The target is an integrase SAM-like N-terminal domain-containing protein from Oscillospiraceae, possibly just one domain of it. The site joins a helical stretch and loop, from Tyr13 to Ser21, with a largely helical region from Ser70 to Arg95. The binder is an antibody Fv, numbered sequentially along each chain. All structures and binding outcomes here come from computer prediction, and none has been measured.

Target sequence: MAIPELQEEFAQYLTANYNYSHPRHMASEVFYSYRHDIGIPFEEIFRSDTSMEHAKELLIQYFERIGRKSPKGHAQVHYNDWIRFKEFLEHKSSR

Starting design: VH: QVQLKQSDAELVKPGASVKISCKASGYTFTDHLIHWVKQKPEQGLDWIGYILPRSGTAKYNEKFKDKVTLTADKSSSTASMHLNSLTSEDSAVYFCKRPNQSGTYWGQGTTLTVSS VL: DILMTQSHKFMSTSVGDRVSITCKASQDVYNGVAWYQQKPGRSPKVLIYSASSRATGVPDRFTGSGSGTDFTLTISNVQSEDLTDYFCQQNFYETQTFGVGTKLELK

The predicted pose of the binder on its target:
Amino acid sequence: MAIPELQEEFAQYLTANYNYSHPRHMASEVFYSYRHDIGIPFEEIFRSDTSMEHAKELLIQYFERIGRKSPKGHAQVHYNDWIRFKEFLEHKSSR
Amino acid sequence: QVQLKQSDAELVKPGASVKISCKASGYTFTDHLIHWVKQKPEQGLDWIGYILPRSGTAKYNEKFKDKVTLTADKSSSTASMHLNSLTSEDSAVYFCKRPNQSGTYWGQGTTLTVSS
Amino acid sequence: DILMTQSHKFMSTSVGDRVSITCKASQDVYNGVAWYQQKPGRSPKVLIYSASSRATGVPDRFTGSGSGTDFTLTISNVQSEDLTDYFCQQNFYETQTFGVGTKLELK
């Protein structure tokens, strides 16, 4: 499936099951945000729980480096979004 | 016209097991999560977990993972919660709920009383 | 786990008044807070989600505010049907947690 189609499906899943103010923006951030800044490709983030924890740690370091307020909290927001994406992939499963 | 209809109140003995059911109607059962919540008087609400009805995958609050098993039957559009090894601490009202885009649909609640 | 503290178990008010119910999170939950109303013997009903967004069909007199750790549900022009229980909930973290509730009573 093409990434724009998967992104739209994820946004629809978030809309159906959660009350995020900006579900399409959230979906976009999962697919595109911070890859360059932390040096991890999209697929690597989701390889394992350890990979996601590692990516979160790199985000914390990046946010500290640029002086972002509450770097751990901001990184946790993205980590939560990654959890929702993994949940969405399981939802799509036809087991 | 979304509706979640829960099974009737249960009175059970300590050590037994019980299944509480939640029959969904008025929407596509496999498109939405079903969450479960425990309410004891004056102790508020505890989130138990959720199930993804399409895949049957469940996620649990750690404090309930050894007490609760969540299942979903797609053919009957019914989510179920199985509680094992019952004690008086399990006496509560249990709710199923379906999230949505600006509100939440709740079952009517099922009262479980564990009494010796 | 994130503790959600509602500092007042009971609050007294009069019909027509403005009342504010507070909830404090033990750590930053950003805007991941919902407010529920529950009448005796009934299921909870969501009033506010995402800290400040009113759920469908909820009257304008209910407003939510706050972010981070301090959250408020404000009821303006209190009606007699509003004299019931209110809970906050954080759903920012995976394990959702609830406040123990505040009962709004007639003064």

What happens with asparagine in place of heavy-chain Asp31, which grazes target Asn17 and His91, and tryptophan in place of heavy-chain Tyr50, which hydrogen-bonds to target Glu87? The pair is predicted to weaken binding, so the start remains the working design. Asn31 stays peripheral, while Trp50 meets Glu87 without the bond. Losing the tyrosine hydroxyl is the likely cost, despite new bonds from heavy-chain Arg54 to target His91.

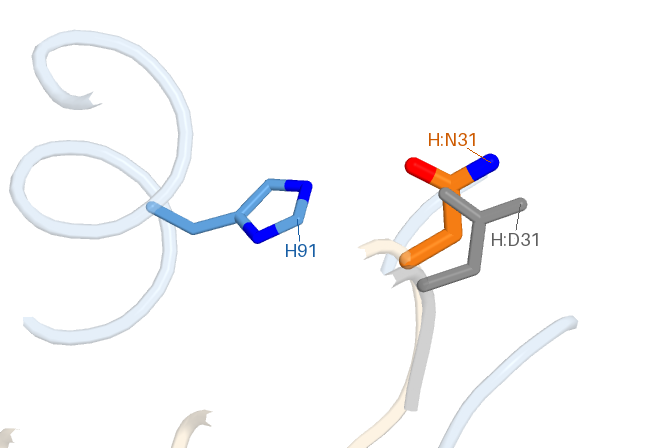
Asparagine in place of heavy-chain Asp31 near target His91, with the old side chain gray, the new one orange and the target blue. Throughout, dashed lines are the polar contacts of just the one model drawn; the text follows the consensus of the predictions, so the two can differ.

How does the design fare with tyrosine in place of both heavy-chain Leu52 and Arg54, and phenylalanine in place of light-chain Tyr93? Leu52 lies against target Glu87, Glu90 and His91, Arg54 against His91, and Tyr93 against Gln76. The variant ranks far lower and has no reliable pose. Two new rings may crowd the helix around His91, though no swap can be singled out.

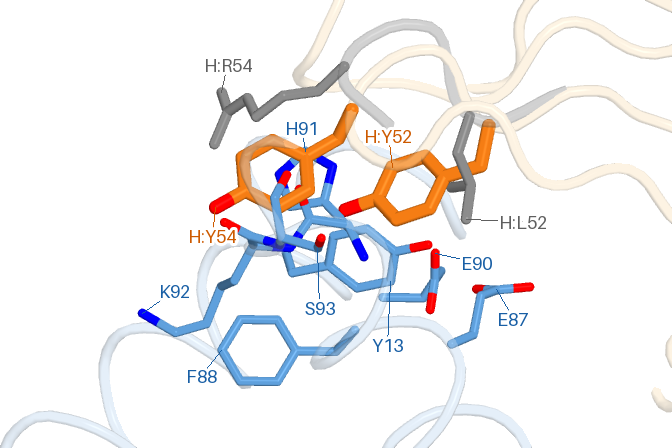
Tyrosines at heavy-chain 52 and 54, overlaid on the earlier pose near target Glu87, Glu90 and His91.

What about tyrosine in place of heavy-chain Asp31, proline in place of heavy-chain Leu52 and serine in place of heavy-chain Thr57? Asp31 is marginal, Leu52 rests on the target helix, and Thr57 hydrogen-bonds to target Glu90. The result is a large predicted loss, with no dependable structure to inspect. Proline could distort the CDR-H2 loop while removing leucine's contact surface.

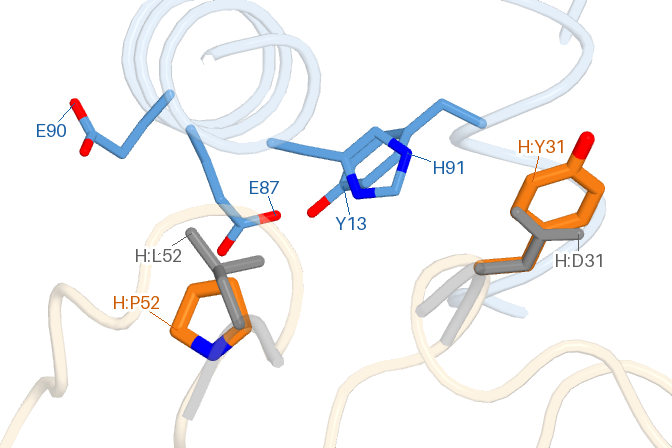
Heavy-chain Pro52 and Tyr31, overlaid on the earlier pose near target Tyr13, Glu87 and His91.

Where do lysine in place of heavy-chain Leu33 and glycine in place of light-chain Phe92 lead? Leu33 nestles against target Asn17 and Tyr18, and Phe92 against target Gln76 and Val77; their backbones bond to Asn17 and Asn80, respectively. This pair comes out far behind in the prediction, and its placement is uncertain. Partly burying a charge and deleting a ring could each undermine the fit.

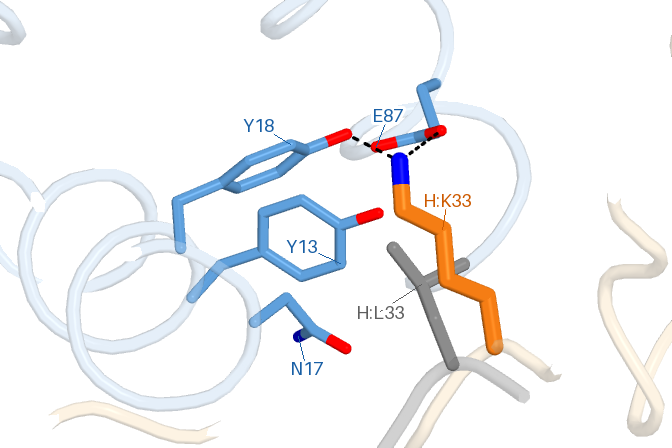
Lysine in place of heavy-chain Leu33, with target Tyr13, Asn17, Tyr18 and Glu87.

What follows from threonine in place of heavy-chain Asn100, which brushes target Ala16, Tyr18 and Asn19, and proline in place of light-chain Gln96, which has no lasting target contact? The ranking is about level, and neither swap is kept. Thr100's backbone bonds to target Asn19, and further bonds join heavy-chain Gln101 to target Thr15 and Tyr18, and light-chain Ser50 to target Ser21. The contacts do not explain why these bring no gain.

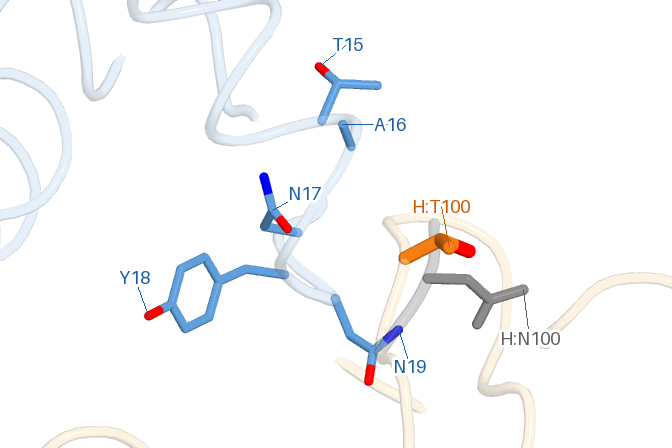
Threonine in place of heavy-chain Asn100, beside target Thr15 through Asn19.

How do phenylalanine in place of heavy-chain Tyr50, valine in place of heavy-chain Leu52 and histidine in place of light-chain Tyr49 play out? The old heavy-chain residues share target Glu87, while Tyr49, a framework residue, leans on target Asn19. The round is predicted to weaken binding greatly and yields no trustworthy pose. Phenylalanine lacks the hydroxyl that bonds to Glu87 and valine has less reach than leucine, so the damage may add up.

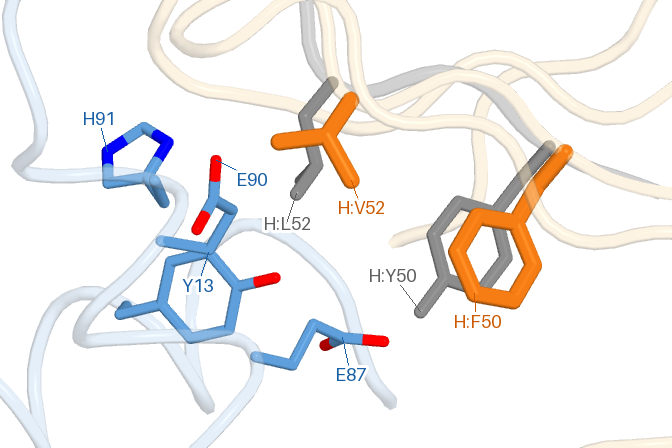
Heavy-chain Val52 and Phe50, overlaid on the earlier pose near target Glu87, Glu90 and His91.

What comes of arginine in place of heavy-chain Leu52, beside target Glu87 and Glu90, and tyrosine in place of heavy-chain Gln101, which skims target Thr15, Ala16, Tyr18 and Asn19? The variant ranks far lower and cannot be placed with confidence. Nearby glutamates do not guarantee room for arginine, and the new ring at 101 may also fit poorly.

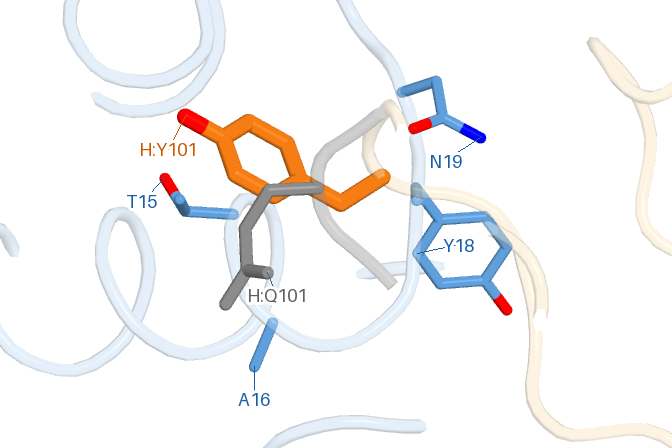
Heavy-chain Tyr101, overlaid on the earlier pose near target Thr15, Ala16, Tyr18 and Asn19.

And methionine in place of heavy-chain Leu33, against target Asn17 and Tyr18, with lysine in place of the loosely engaged heavy-chain Gln101? This is a predicted gain, and both swaps enter the working design. Met33 preserves leucine's contacts, including the backbone bond to Asn17. Lys101's backbone bonds to target Asn19, and heavy-chain Arg54 gains a bond to target His91. A flexible nonpolar side chain and a better-seated CDR-H3 may both help.

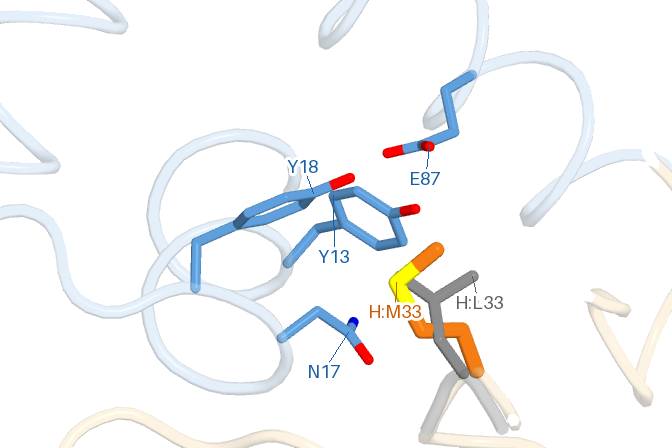
Methionine in place of heavy-chain Leu33, with target Tyr13, Asn17, Tyr18 and Glu87.

What is the effect of valine in place of heavy-chain Asp31, tryptophan in place of light-chain Tyr30 and valine in place of light-chain Thr95? Asp31 is still marginal and Thr95 has no regular target contact. Tyr30 touches target Gly73 and Val77 and bonds to the backbone of Gly73 and His74. The trio is predicted to strengthen binding and joins the working design. Trp30 trades those bonds for a broad contact across target Ser70, Gly73, His74 and Val77, and Val31's backbone bonds to target Asn17. Val95 stays uninvolved, and heavy-chain Arg54 loses its bond to target His91. The wider ring plausibly helps, but its share is not isolated.

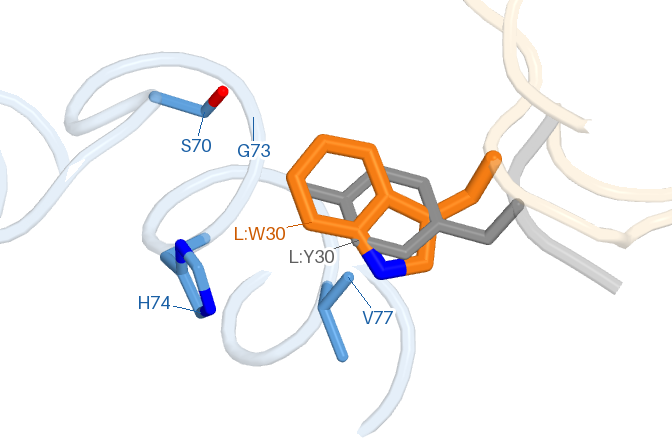
Tryptophan in place of light-chain Tyr30, with target Ser70, Gly73, His74 and Val77.

What changes with isoleucine in place of heavy-chain Thr30, at the fringe of target His91, and tryptophan in place of light-chain Tyr93, which rests on target Gln76? The pair comes out behind in the prediction. Neither finds a new partner. Light-chain Phe92 settles against target Asn80, but light-chain Trp30 loses target His74, suggesting that the extra bulk shifts neighboring rings.

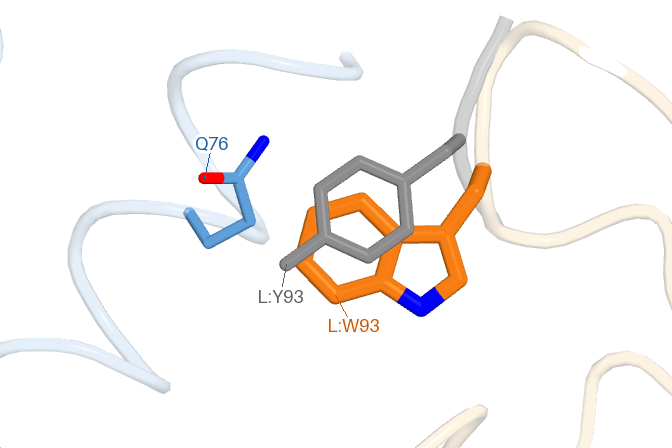
Tryptophan in place of light-chain Tyr93, beside target Gln76.

How does the prediction respond to lysine in place of light-chain Asn91, which grazes target Arg84, and arginine in place of light-chain Phe92, which covers target Gln76 and Val77? The variant ranks far lower. Arg92 touches target Asn80 and forms a salt bridge with Asp81, both new residues bond through their backbones to Arg84, and light-chain Ser50 bonds to target Asn19. However, position 92 leaves Gln76 and Val77, and light-chain Trp30 loses target Gly73 and His74. The polar links apparently cannot replace the aromatic packing.

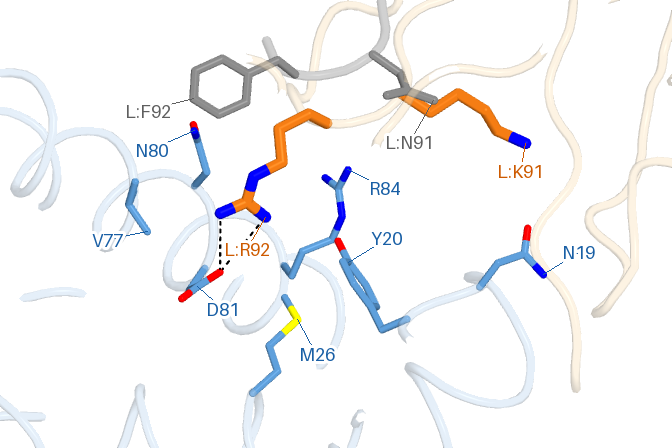
Light-chain Arg92 and Lys91, with target Val77, Asn80, Asp81 and Arg84.

What about valine in place of heavy-chain Thr57, hydrogen-bonded to target Glu90, and alanine in place of light-chain Ser50, just in reach of target Asn19? Predicted binding is essentially unchanged, and the working design stays as it is. Val57 still touches Glu90 without the bond, and Ala50 loses its faint contact. Valine matches threonine's shape, which may matter more here than the hydroxyl.

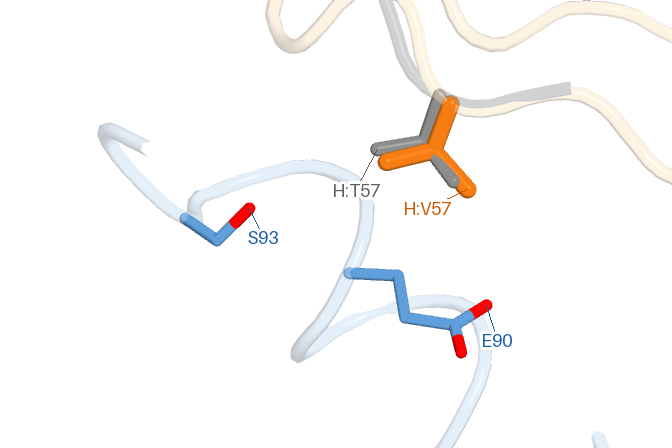
Valine in place of heavy-chain Thr57, with target Glu90 and Ser93.

What results from methionine in place of heavy-chain Val31, whose backbone bonds to target Asn17, and valine in place of heavy-chain Leu52, against target Glu87, Glu90 and His91? A large predicted loss follows, with no credible pose. Valine at 52 again accompanies a steep drop, hinting that being nonpolar is not enough, although Met31 may contribute.

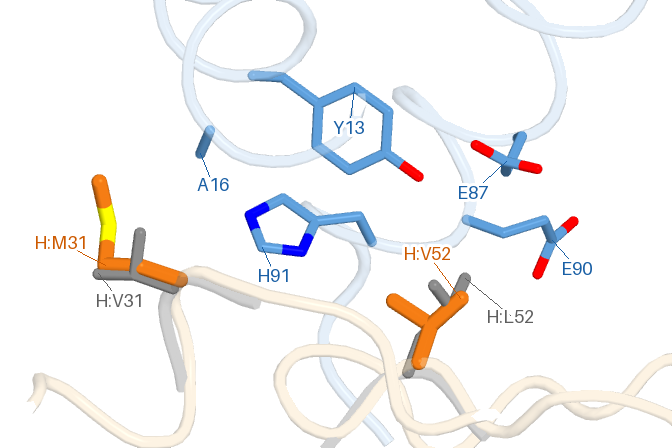
Heavy-chain Val52 and Met31, overlaid on the earlier pose near target Ala16, Glu87 and His91.

Where does the design land with alanine in place of heavy-chain Leu52, proline in place of heavy-chain Gly56 and lysine in place of light-chain Asn91? Leu52 lies on the target helix, Gly56 has no stable target contact, and Asn91 skims target Arg84. It comes out far behind in the prediction, its pose unresolved. Alanine may leave a gap, proline may strain the loop, and lysine may repel Arg84.

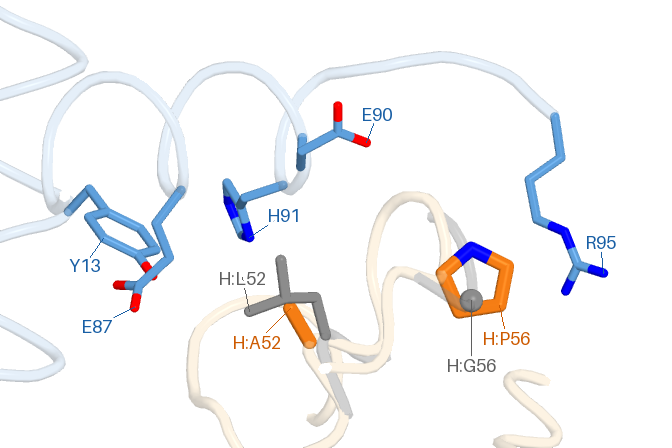
Heavy-chain Ala52 and Pro56, overlaid on the earlier pose near target Glu87, Glu90 and His91.

What happens with glutamate in place of heavy-chain Ser55, alanine in place of heavy-chain Pro99 and glutamate in place of light-chain Tyr49? Ser55 bonds to the backbone of target Glu90, Pro99 touches target Asn17, and Tyr49 meets target Asn19. The swaps are predicted to weaken binding sharply, leaving no reliable geometry. Charge repulsion near Glu90 and the loss of both rings are possible causes.

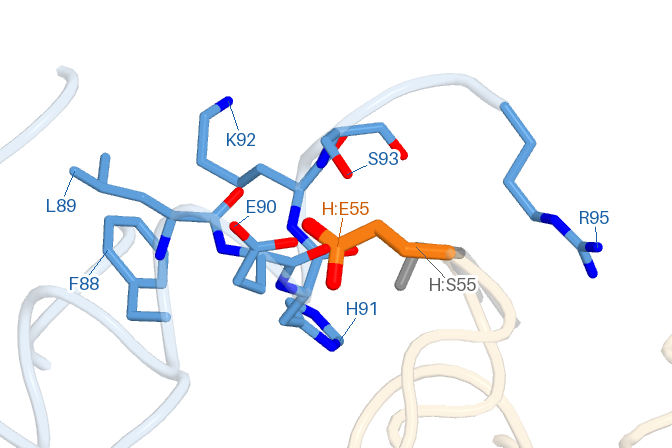
Heavy-chain Glu55, overlaid on the earlier pose near target Glu90, His91, Lys92 and Ser93.

The best design carries heavy-chain Val31, Met33 and Lys101 with light-chain Trp30 and Val95. It ranks far higher than the start, with moderate confidence in its predicted interface, where Lys101 now bonds to the backbone of target Tyr20.

Final design: VH: QVQLKQSDAELVKPGASVKISCKASGYTFTVHMIHWVKQKPEQGLDWIGYILPRSGTAKYNEKFKDKVTLTADKSSSTASMHLNSLTSEDSAVYFCKRPNKSGTYWGQGTTLTVSS VL: DILMTQSHKFMSTSVGDRVSITCKASQDVWNGVAWYQQKPGRSPKVLIYSASSRATGVPDRFTGSGSGTDFTLTISNVQSEDLTDYFCQQNFYEVQTFGVGTKLELK

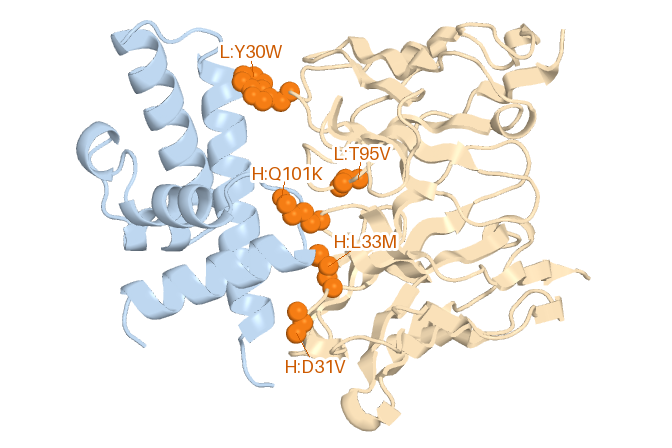
The final complex, with the target pale blue, the binder pale orange and the changed side chains as orange spheres.

The predictions favor a binder that holds three patches. At target Ala16 through Tyr20, they favor backbone bonds from heavy-chain Val31 and a flexible, nonpolar Met33, supported by heavy-chain His32, Pro99 and Lys101 and light-chain Tyr49. At target Glu87, Glu90 and His91, they favor heavy-chain Tyr50 with its hydroxyl, a small Ser55, threonine or valine at 57, and Leu52. Every variant replacing that leucine ranks far lower, though always alongside other swaps. At target Ser70 through Asn80, they favor light-chain aromatics: Trp30, Phe92 and Tyr93.

Since swaps always come in groups, the cautions are inferences. The predictions argue against reshaping heavy-chain 52, putting charge at heavy-chain 33 or 55, enlarging light-chain 93, and giving up the ring at light-chain 92, even for a salt bridge.